# A nanobody interface on a Comamonadaceae tetratricopeptide repeat protein

Target sequence: MDPRAQKEAQLTEALNAYAEGQFDEAIVKLTPLADAPELPLTLQIKARKFMAFSHCAAGRPRPCRQQFELALEQDPTFQLTEAEKGHPVWGREFINARNAARSKRNTRKTS

Starting nanobody (VHH): DVQLVESGGGLVQPGGSLRLSCAASESIRSFLLMAWYRQGPGEQRELVAVIYRSGKAIYADSVKGRFTISRDNAKNMVYLLMSNLRPEDTAVYYCNRDMEEPWGQGTQVTVSS

Folding the sequences together gives this model.
Amino acid sequence: MDPRAQKEAQLTEALNAYAEGQFDEAIVKLTPLADAPELPLTLQIKARKFMAFSHCAAGRPRPCRQQFELALEQDPTFQLTEAEKGHPVWGREFINARNAARSKRNTRKTS
Amino acid sequence: DVQLVESGGGLVQPGGSLRLSCAASESIRSFLLMAWYRQGPGEQRELVAVIYRSGKAIYADSVKGRFTISRDNAKNMVYLLMSNLRPEDTAVYYCNRDMEEPWGQGTQVTVSS
Repeated sequence: MDPRAQKEAQLTEALNAYAEGQFDEAIVKLTPLADAPELPLTLQIKARKFMAFSHCAAGRPRPCRQQFELALEQDPTFQLTEAEKGHPVWGREFINARNAARSKRNTRKTS
Repeated sequence: DVQLVESGGGLVQPGGSLRLSCAASESIRSFLLMAWYRQGPGEQRELVAVIYRSGKAIYADSVKGRFTISRDNAKNMVYLLMSNLRPEDTAVYYCNRDMEEPWGQGTQVTVSS
């Protein structure tokens, strides 16, 4: 199995852990995928998104926001779907992360 | 193409109960999660409850303690049991999988005296 296919299979395993409510297990599995050079950017961002979801679902909003911030640093066009934005916890944390990213960019532009 | 069909809405008095049903055209075991959303008049659609494959459920604060989401994998059904209903719960309720579009037609719940 080529290296990309191996990483995609690992992503599937991580999403299965998330789907079973095993949020810490999902984060452990997702961590090496979020920066894996074998994966296209879209799948790296997907890994970061589900790390954020897992942290928020486990009651850890600050690590959740940090993952969204990292996703936005890697891809400023990153967005949640409208359905995902409707979540009362990670929807709020995504807004906070996006505001922090905008403030950071604005400060850099004026400096 | 997954089809999700909501049913069980209606007119109910404050304090009443209602059970919504969602029928899926494919096995719900294949989804990451199932959810109920609602949209009141002039409002944005909001998440009400999520249920994972394990049966773990997460609720919006506004419905916690009053609503119960459940799933029946054998029947490919997801339910929302709503208790102690309030006028503020008046909305179109939507079943959803994996927090993905598209949305179904929904089922209207109206809580009025």

The site is mostly helical. The binder's CDR1 and CDR2 cover a patch around target Tyr18, Ala19 and Phe23, while its CDR3 and framework meet the target stretch from Thr81 to Trp90. Numbering is sequential along each chain, without an antibody scheme. Nothing here is measured: structures and binding effects alike are model predictions.

Each step modifies the baseline, meaning the best design so far.

## The CDR2 loop

Step 1 combines S54I and I58L. Binder Ser54 rests against target Glu20 and hydrogen-bonds to its backbone, while Ile58 touches target Ala57. Predicted binding versus the baseline: much weaker. No reliable pose emerges. Losing the serine hydroxyl may matter, but the two substitutions cannot be separated.

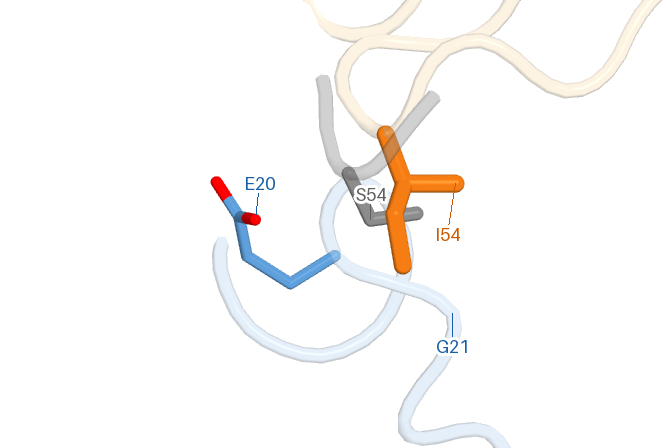
S54I near target Glu20 and Gly21, with the old side chain gray, the new one orange and target residues blue. These views use one predicted model apiece and draw its polar contacts as dashes; the discussion ignores those that don't recur across predictions.

Step 2 is K56A, at a lysine lying against target Phe23. The computed effect on binding, judged against the baseline, is a reduction. Ala56 makes no lasting contact, probably because a methyl cannot reach the ring as lysine's long chain does.

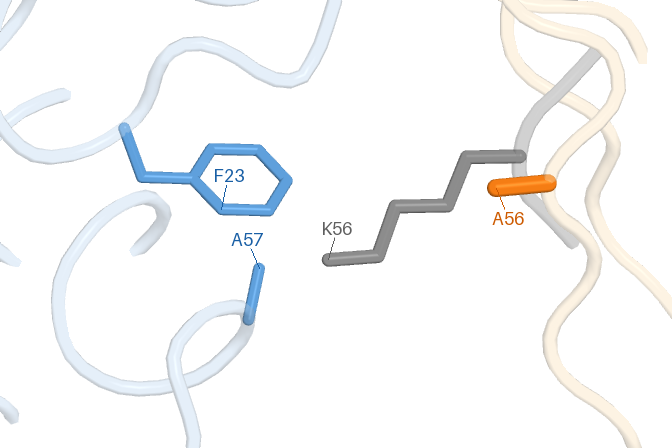
K56A beside target Phe23 and Ala57.

Step 3 is Y52R. Binder Tyr52 hydrogen-bonds to target Tyr18 and nestles against Tyr18, Ala19 and Phe23. Relative to the baseline, Y52R makes the modelled interaction much weaker. The binder's placement becomes uncertain, and a flexible, charged side chain likely suits this aromatic patch poorly.

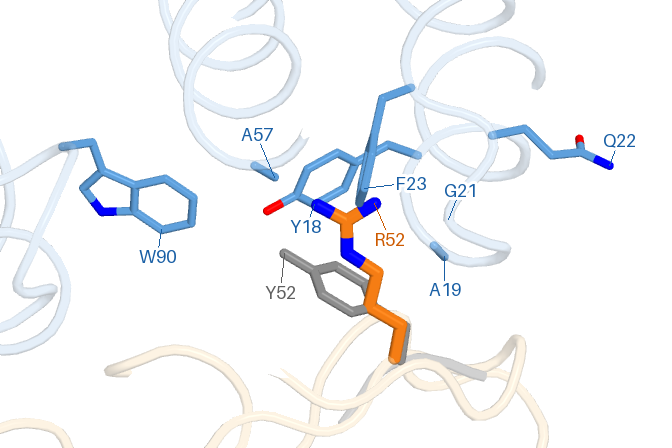
Y52R laid onto the earlier pose, among target Tyr18, Ala19, Phe23 and Trp90.

Step 4 is R53S. Binder Arg53 hydrogen-bonds to target Asn16, pairs backbones with Ala19, and lies along Ala19 and Glu20, forming a salt bridge with the latter. The variant is predicted to engage the target far less tightly than the baseline does. It has no dependable pose, and serine is presumably too short to replace those side-chain contacts.

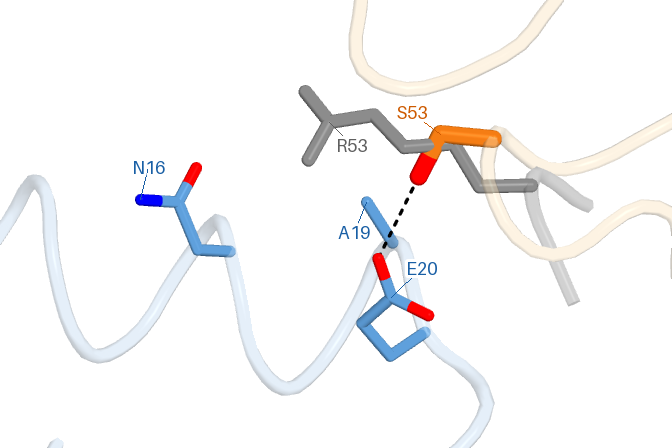
R53S with target Asn16, Ala19 and Glu20.

Step 5, Y52V, returns to the tyrosine facing target Tyr18, Ala19 and Phe23. Expected binding versus the baseline: much weaker. The model cannot settle on a complex, plausibly because valine, although hydrophobic, lacks the reach and the hydrogen-bonding group.

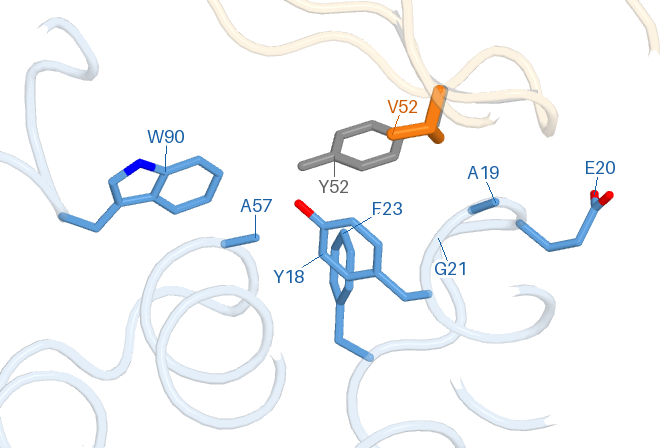
Y52V overlaid on the earlier pose, near target Tyr18, Ala19 and Phe23.

Step 6 pairs Y52A with R53P, replacing both the ring against target Tyr18 and the arginine spanning target Asn16 to Glu20. The predicted effect, judged against the baseline, is a large reduction in binding. The pose is unresolved. Alanine removes packing surface and proline may distort the loop, but their shares are unknown.

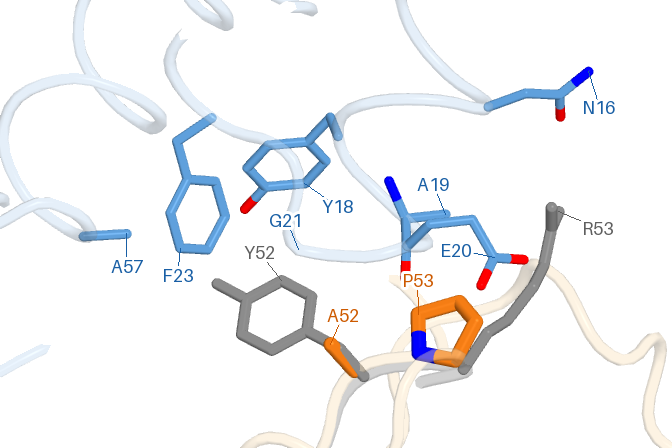
Y52A and R53P placed on the earlier pose, with target Asn16, Tyr18, Ala19, Glu20 and Phe23.

Step 7, still from the starting design, combines S30N and S54G. Binder Ser30, in CDR1, has no persistent contact, while Ser54 bonds to the backbone of target Glu20. Relative to the baseline, the pair makes the computed interaction stronger, and both are carried forward. Asn30 likewise finds no steady partner, Gly54 forms a backbone hydrogen bond with target Ala19, and binder Leu32 gains contact with target Tyr18. Glycine may let the turn settle closer, though neither substitution is tested alone.

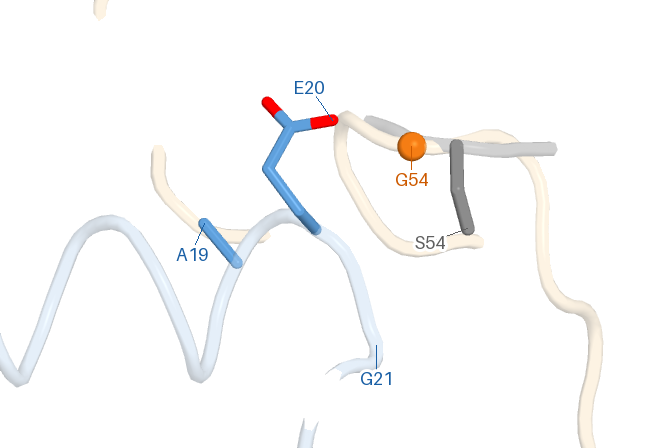
S54G beside target Ala19, Glu20 and Gly21.

## CDR3 and CDR1

Step 8 is E100T, at a CDR3 glutamate that only grazes target Ala83. The variant is predicted to engage the target about as tightly as the baseline does, so Glu100 stays. Thr100 is just as peripheral, which suggests this side chain contributes little.

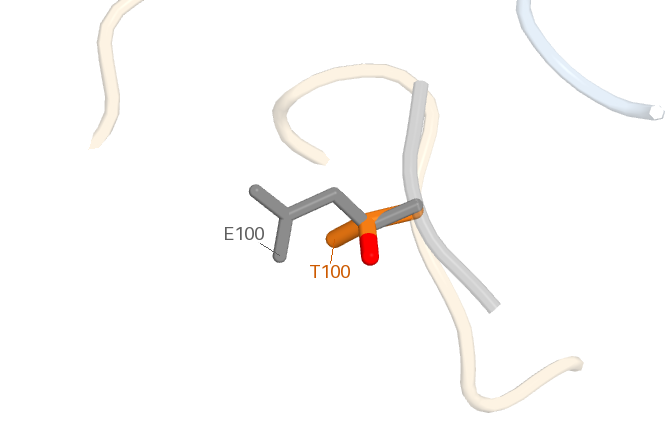
E100T, with no target residue near enough to draw.

Step 9 is L33K, where the CDR1 leucine lightly brushes target Tyr18. Modelled binding versus the baseline: much weaker. No trustworthy pose remains. So light a contact hardly explains the loss; perhaps lysine brings a charge into a sheltered spot or disturbs the loop.

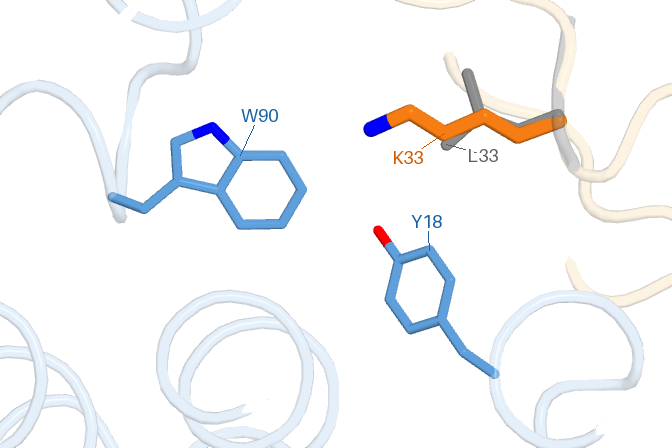
L33K laid onto the earlier pose, near target Tyr18 and Trp90.

Step 10 is M99K. Binder Met99 fits against target Ala83, Glu84 and Trp90, and its backbone hydrogen-bonds to target Thr81. The expected effect on binding, judged against the baseline, is a large reduction. The binder cannot be placed with confidence. Despite the nearby glutamate, this niche seems to prefer a nonpolar chain.

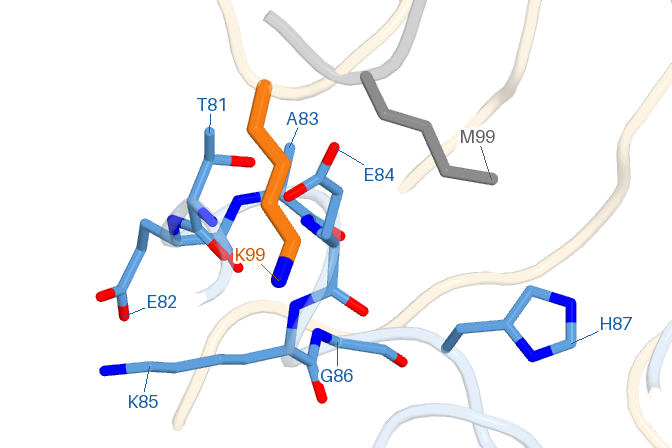
M99K overlaid on the earlier pose, along target Thr81 through His87.

## Around target Tyr18 and Ala57

Step 11 is Y52W, again at the tyrosine contacting target Tyr18, Ala19 and Phe23. Relative to the baseline, it makes the predicted interaction stronger and is kept. Trp52 preserves those contacts, including the hydrogen bond, and also reaches target Ala57 and Trp90. The indole probably fills the patch more fully while retaining the aromatic face that arginine, valine and alanine lack. Elsewhere, binder Arg53 regains its salt bridge to target Glu20, and binder Glu101 approaches the like-charged target Glu82.

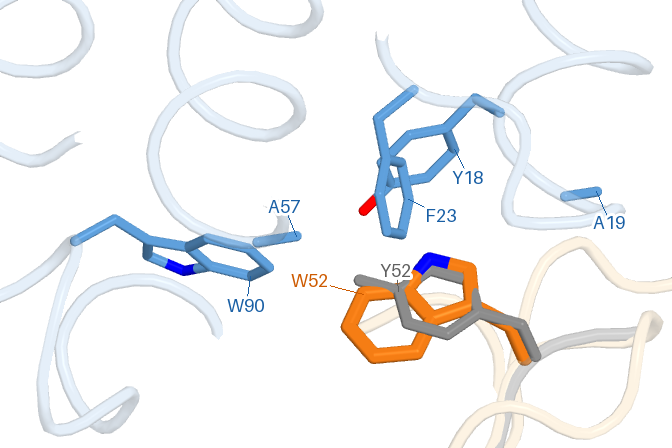
Y52W among target Tyr18, Ala19, Phe23, Ala57 and Trp90.

Step 12 combines the reversal W52Y with M99L, changing that indole and the methionine beside target Trp90. The variant is computed to engage the target far less tightly than the baseline does. Tyr52 gives up target Ala57 and Trp90, while Leu99 keeps all of methionine's partners. The drop looks larger than undoing step 11 would explain, hinting that leucine also costs something, although its contacts do not show why.

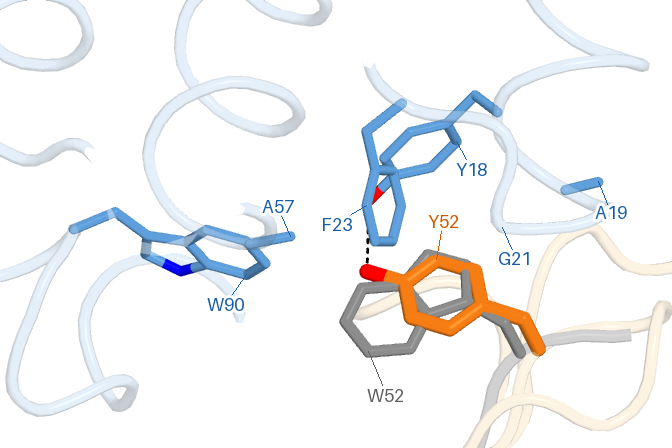
W52Y with target Tyr18, Ala19, Phe23, Ala57 and Trp90.

Step 13 is I58Q, at the isoleucine resting on target Ala57. Predicted binding versus the baseline: stronger, so Gln58 is carried forward. It hydrogen-bonds to the backbone of Ala57, suggesting that an available main-chain group rewards a polar partner here. Binder Tyr37 also picks up target Gly86, while Trp52 loses touch with target Trp90.

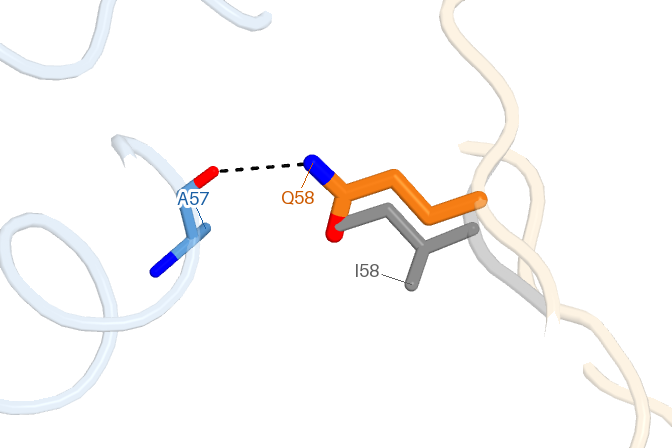
I58Q next to target Ala57.

Step 14 is L32V. This CDR1 leucine sits among target Leu15, Tyr18, Ala19 and Phe50. The modelled effect on binding, judged against the baseline, is a reduction. Val32 keeps only Tyr18 and Ala19, apparently being too short to span the hydrophobic patch. Binder Leu33 and Tyr37 lose target Tyr18 and Gly86 respectively, although Trp52 recovers target Trp90.

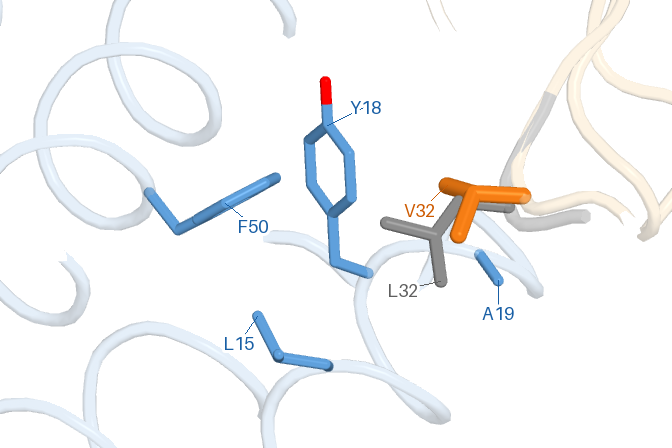
L32V with target Leu15, Tyr18, Ala19 and Phe50.

Step 15 is G54V, at the glycine whose backbone bonds to target Ala19. Relative to the baseline, it makes the predicted interaction weaker. Val54 keeps that bond and adds packing against target Glu20, so the contacts do not explain the result. A branched residue may strain the turn.

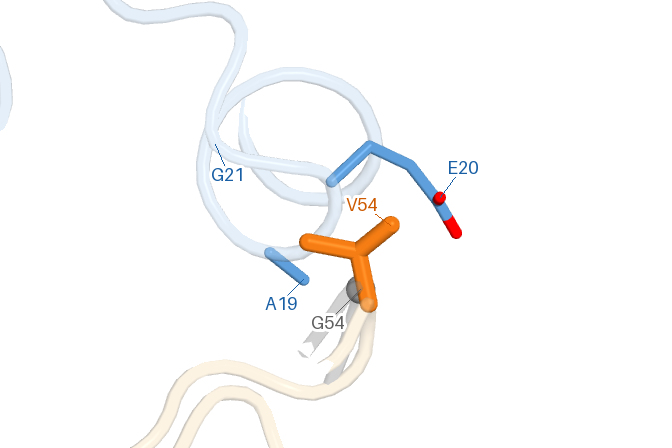
G54V beside target Ala19, Glu20 and Gly21.

## The niche beside target Trp90

Step 16 is M99V, replacing the methionine against target Ala83, Glu84 and Trp90. The variant is expected to engage the target far less tightly than the baseline does. No convincing pose results, and short, branched valine probably cannot fill the space.

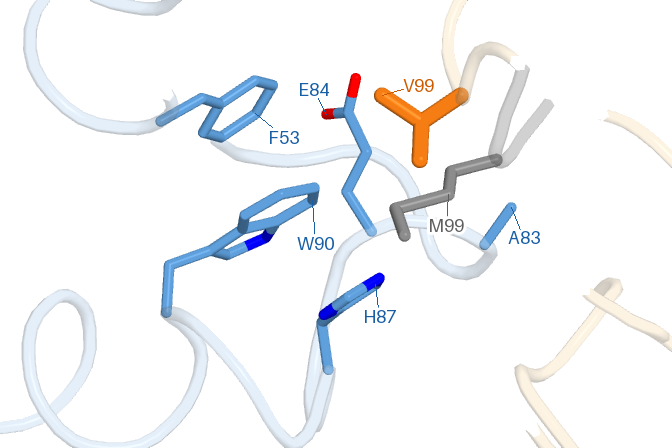
M99V near target Phe53, Ala83, Glu84, His87 and Trp90.

Step 17 tries M99N at the same methionine, whose backbone also holds target Thr81. Computed binding versus the baseline: weaker. Asn99 touches only target Glu84, and the Thr81 bond is gone. A small amide seems a poor match for the nonpolar surfaces of target Ala83 and Trp90.

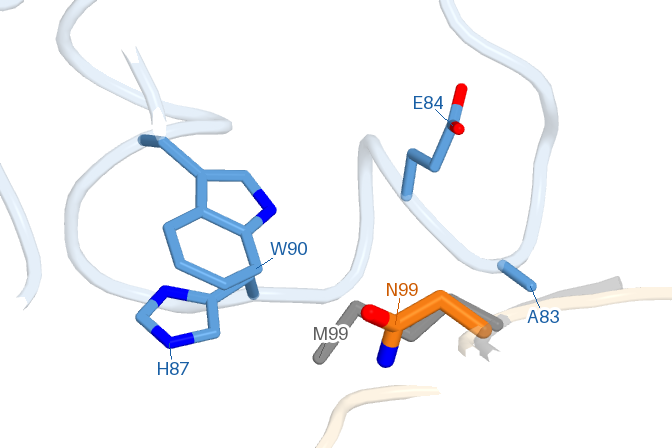
M99N with target Ala83, Glu84, His87 and Trp90.

Step 18, M99W, puts an indole in methionine's place beside target Trp90. The predicted effect on binding, judged against the baseline, is a reduction. Trp99 retains all of methionine's contacts and adds target Phe53, so lost partners are not the explanation. The rigid ring may fit less comfortably than a flexible, unbranched chain.

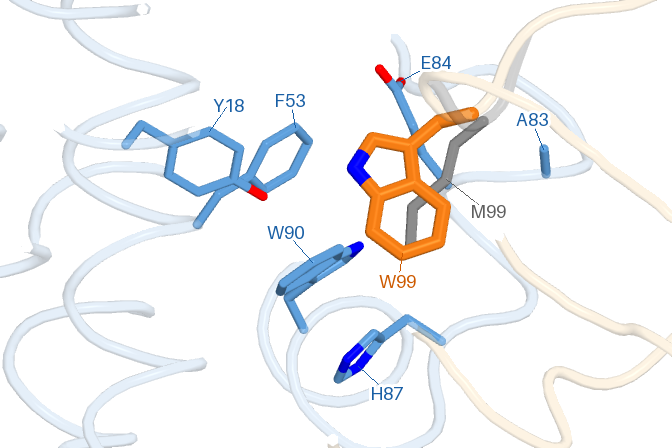
M99W among target Tyr18, Phe53, Ala83, Glu84 and Trp90.

## The interface as a whole

The best design overall comes from step 13 and carries S30N, Y52W, S54G and I58Q. It is predicted to bind much more strongly than the starting nanobody, with a confidently modelled interface.

Its sequence: DVQLVESGGGLVQPGGSLRLSCAASESIRNFLLMAWYRQGPGEQRELVAVIWRGGKAQYADSVKGRFTISRDNAKNMVYLLMSNLRPEDTAVYYCNRDMEEPWGQGTQVTVSS

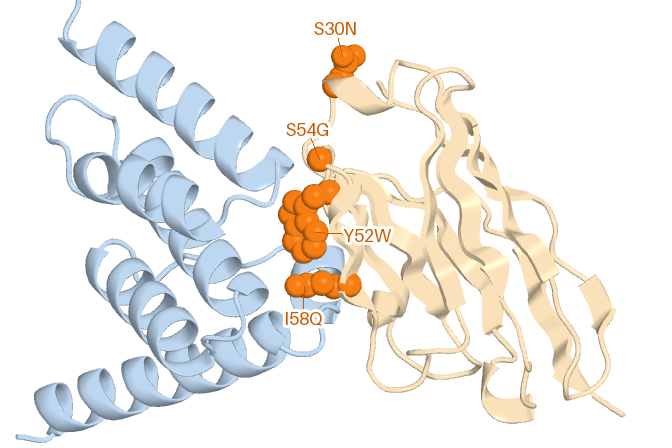
The final complex, with the target pale blue, the binder pale orange and side chains that differ from the start as orange spheres.

Around target Tyr18, the predictions favor a large, hydrogen-bonding aromatic at binder position 52, with tryptophan ahead of tyrosine, supported by leucines at 32 and 33. They also favor the long side chains of Arg53, reaching target Asn16, and Lys56, lying on target Phe23. Gln58 supplies a polar partner for the backbone of target Ala57. Glycine is preferred to valine at 54, though its advantage over serine is seen only together with S30N.

Beside target Trp90, the predictions favor flexible, nonpolar Met99 over every replacement tried, while position 100 accepts glutamate or threonine. Binder framework residues Tyr37, Leu47 and Trp103 also contact this side but remain untested. The changes to avoid are positive charge at 33, 52 or 99, shorter side chains at 32, 52, 53 or 56, and extra bulk at 54 or 99, where added contacts come with weaker predicted binding.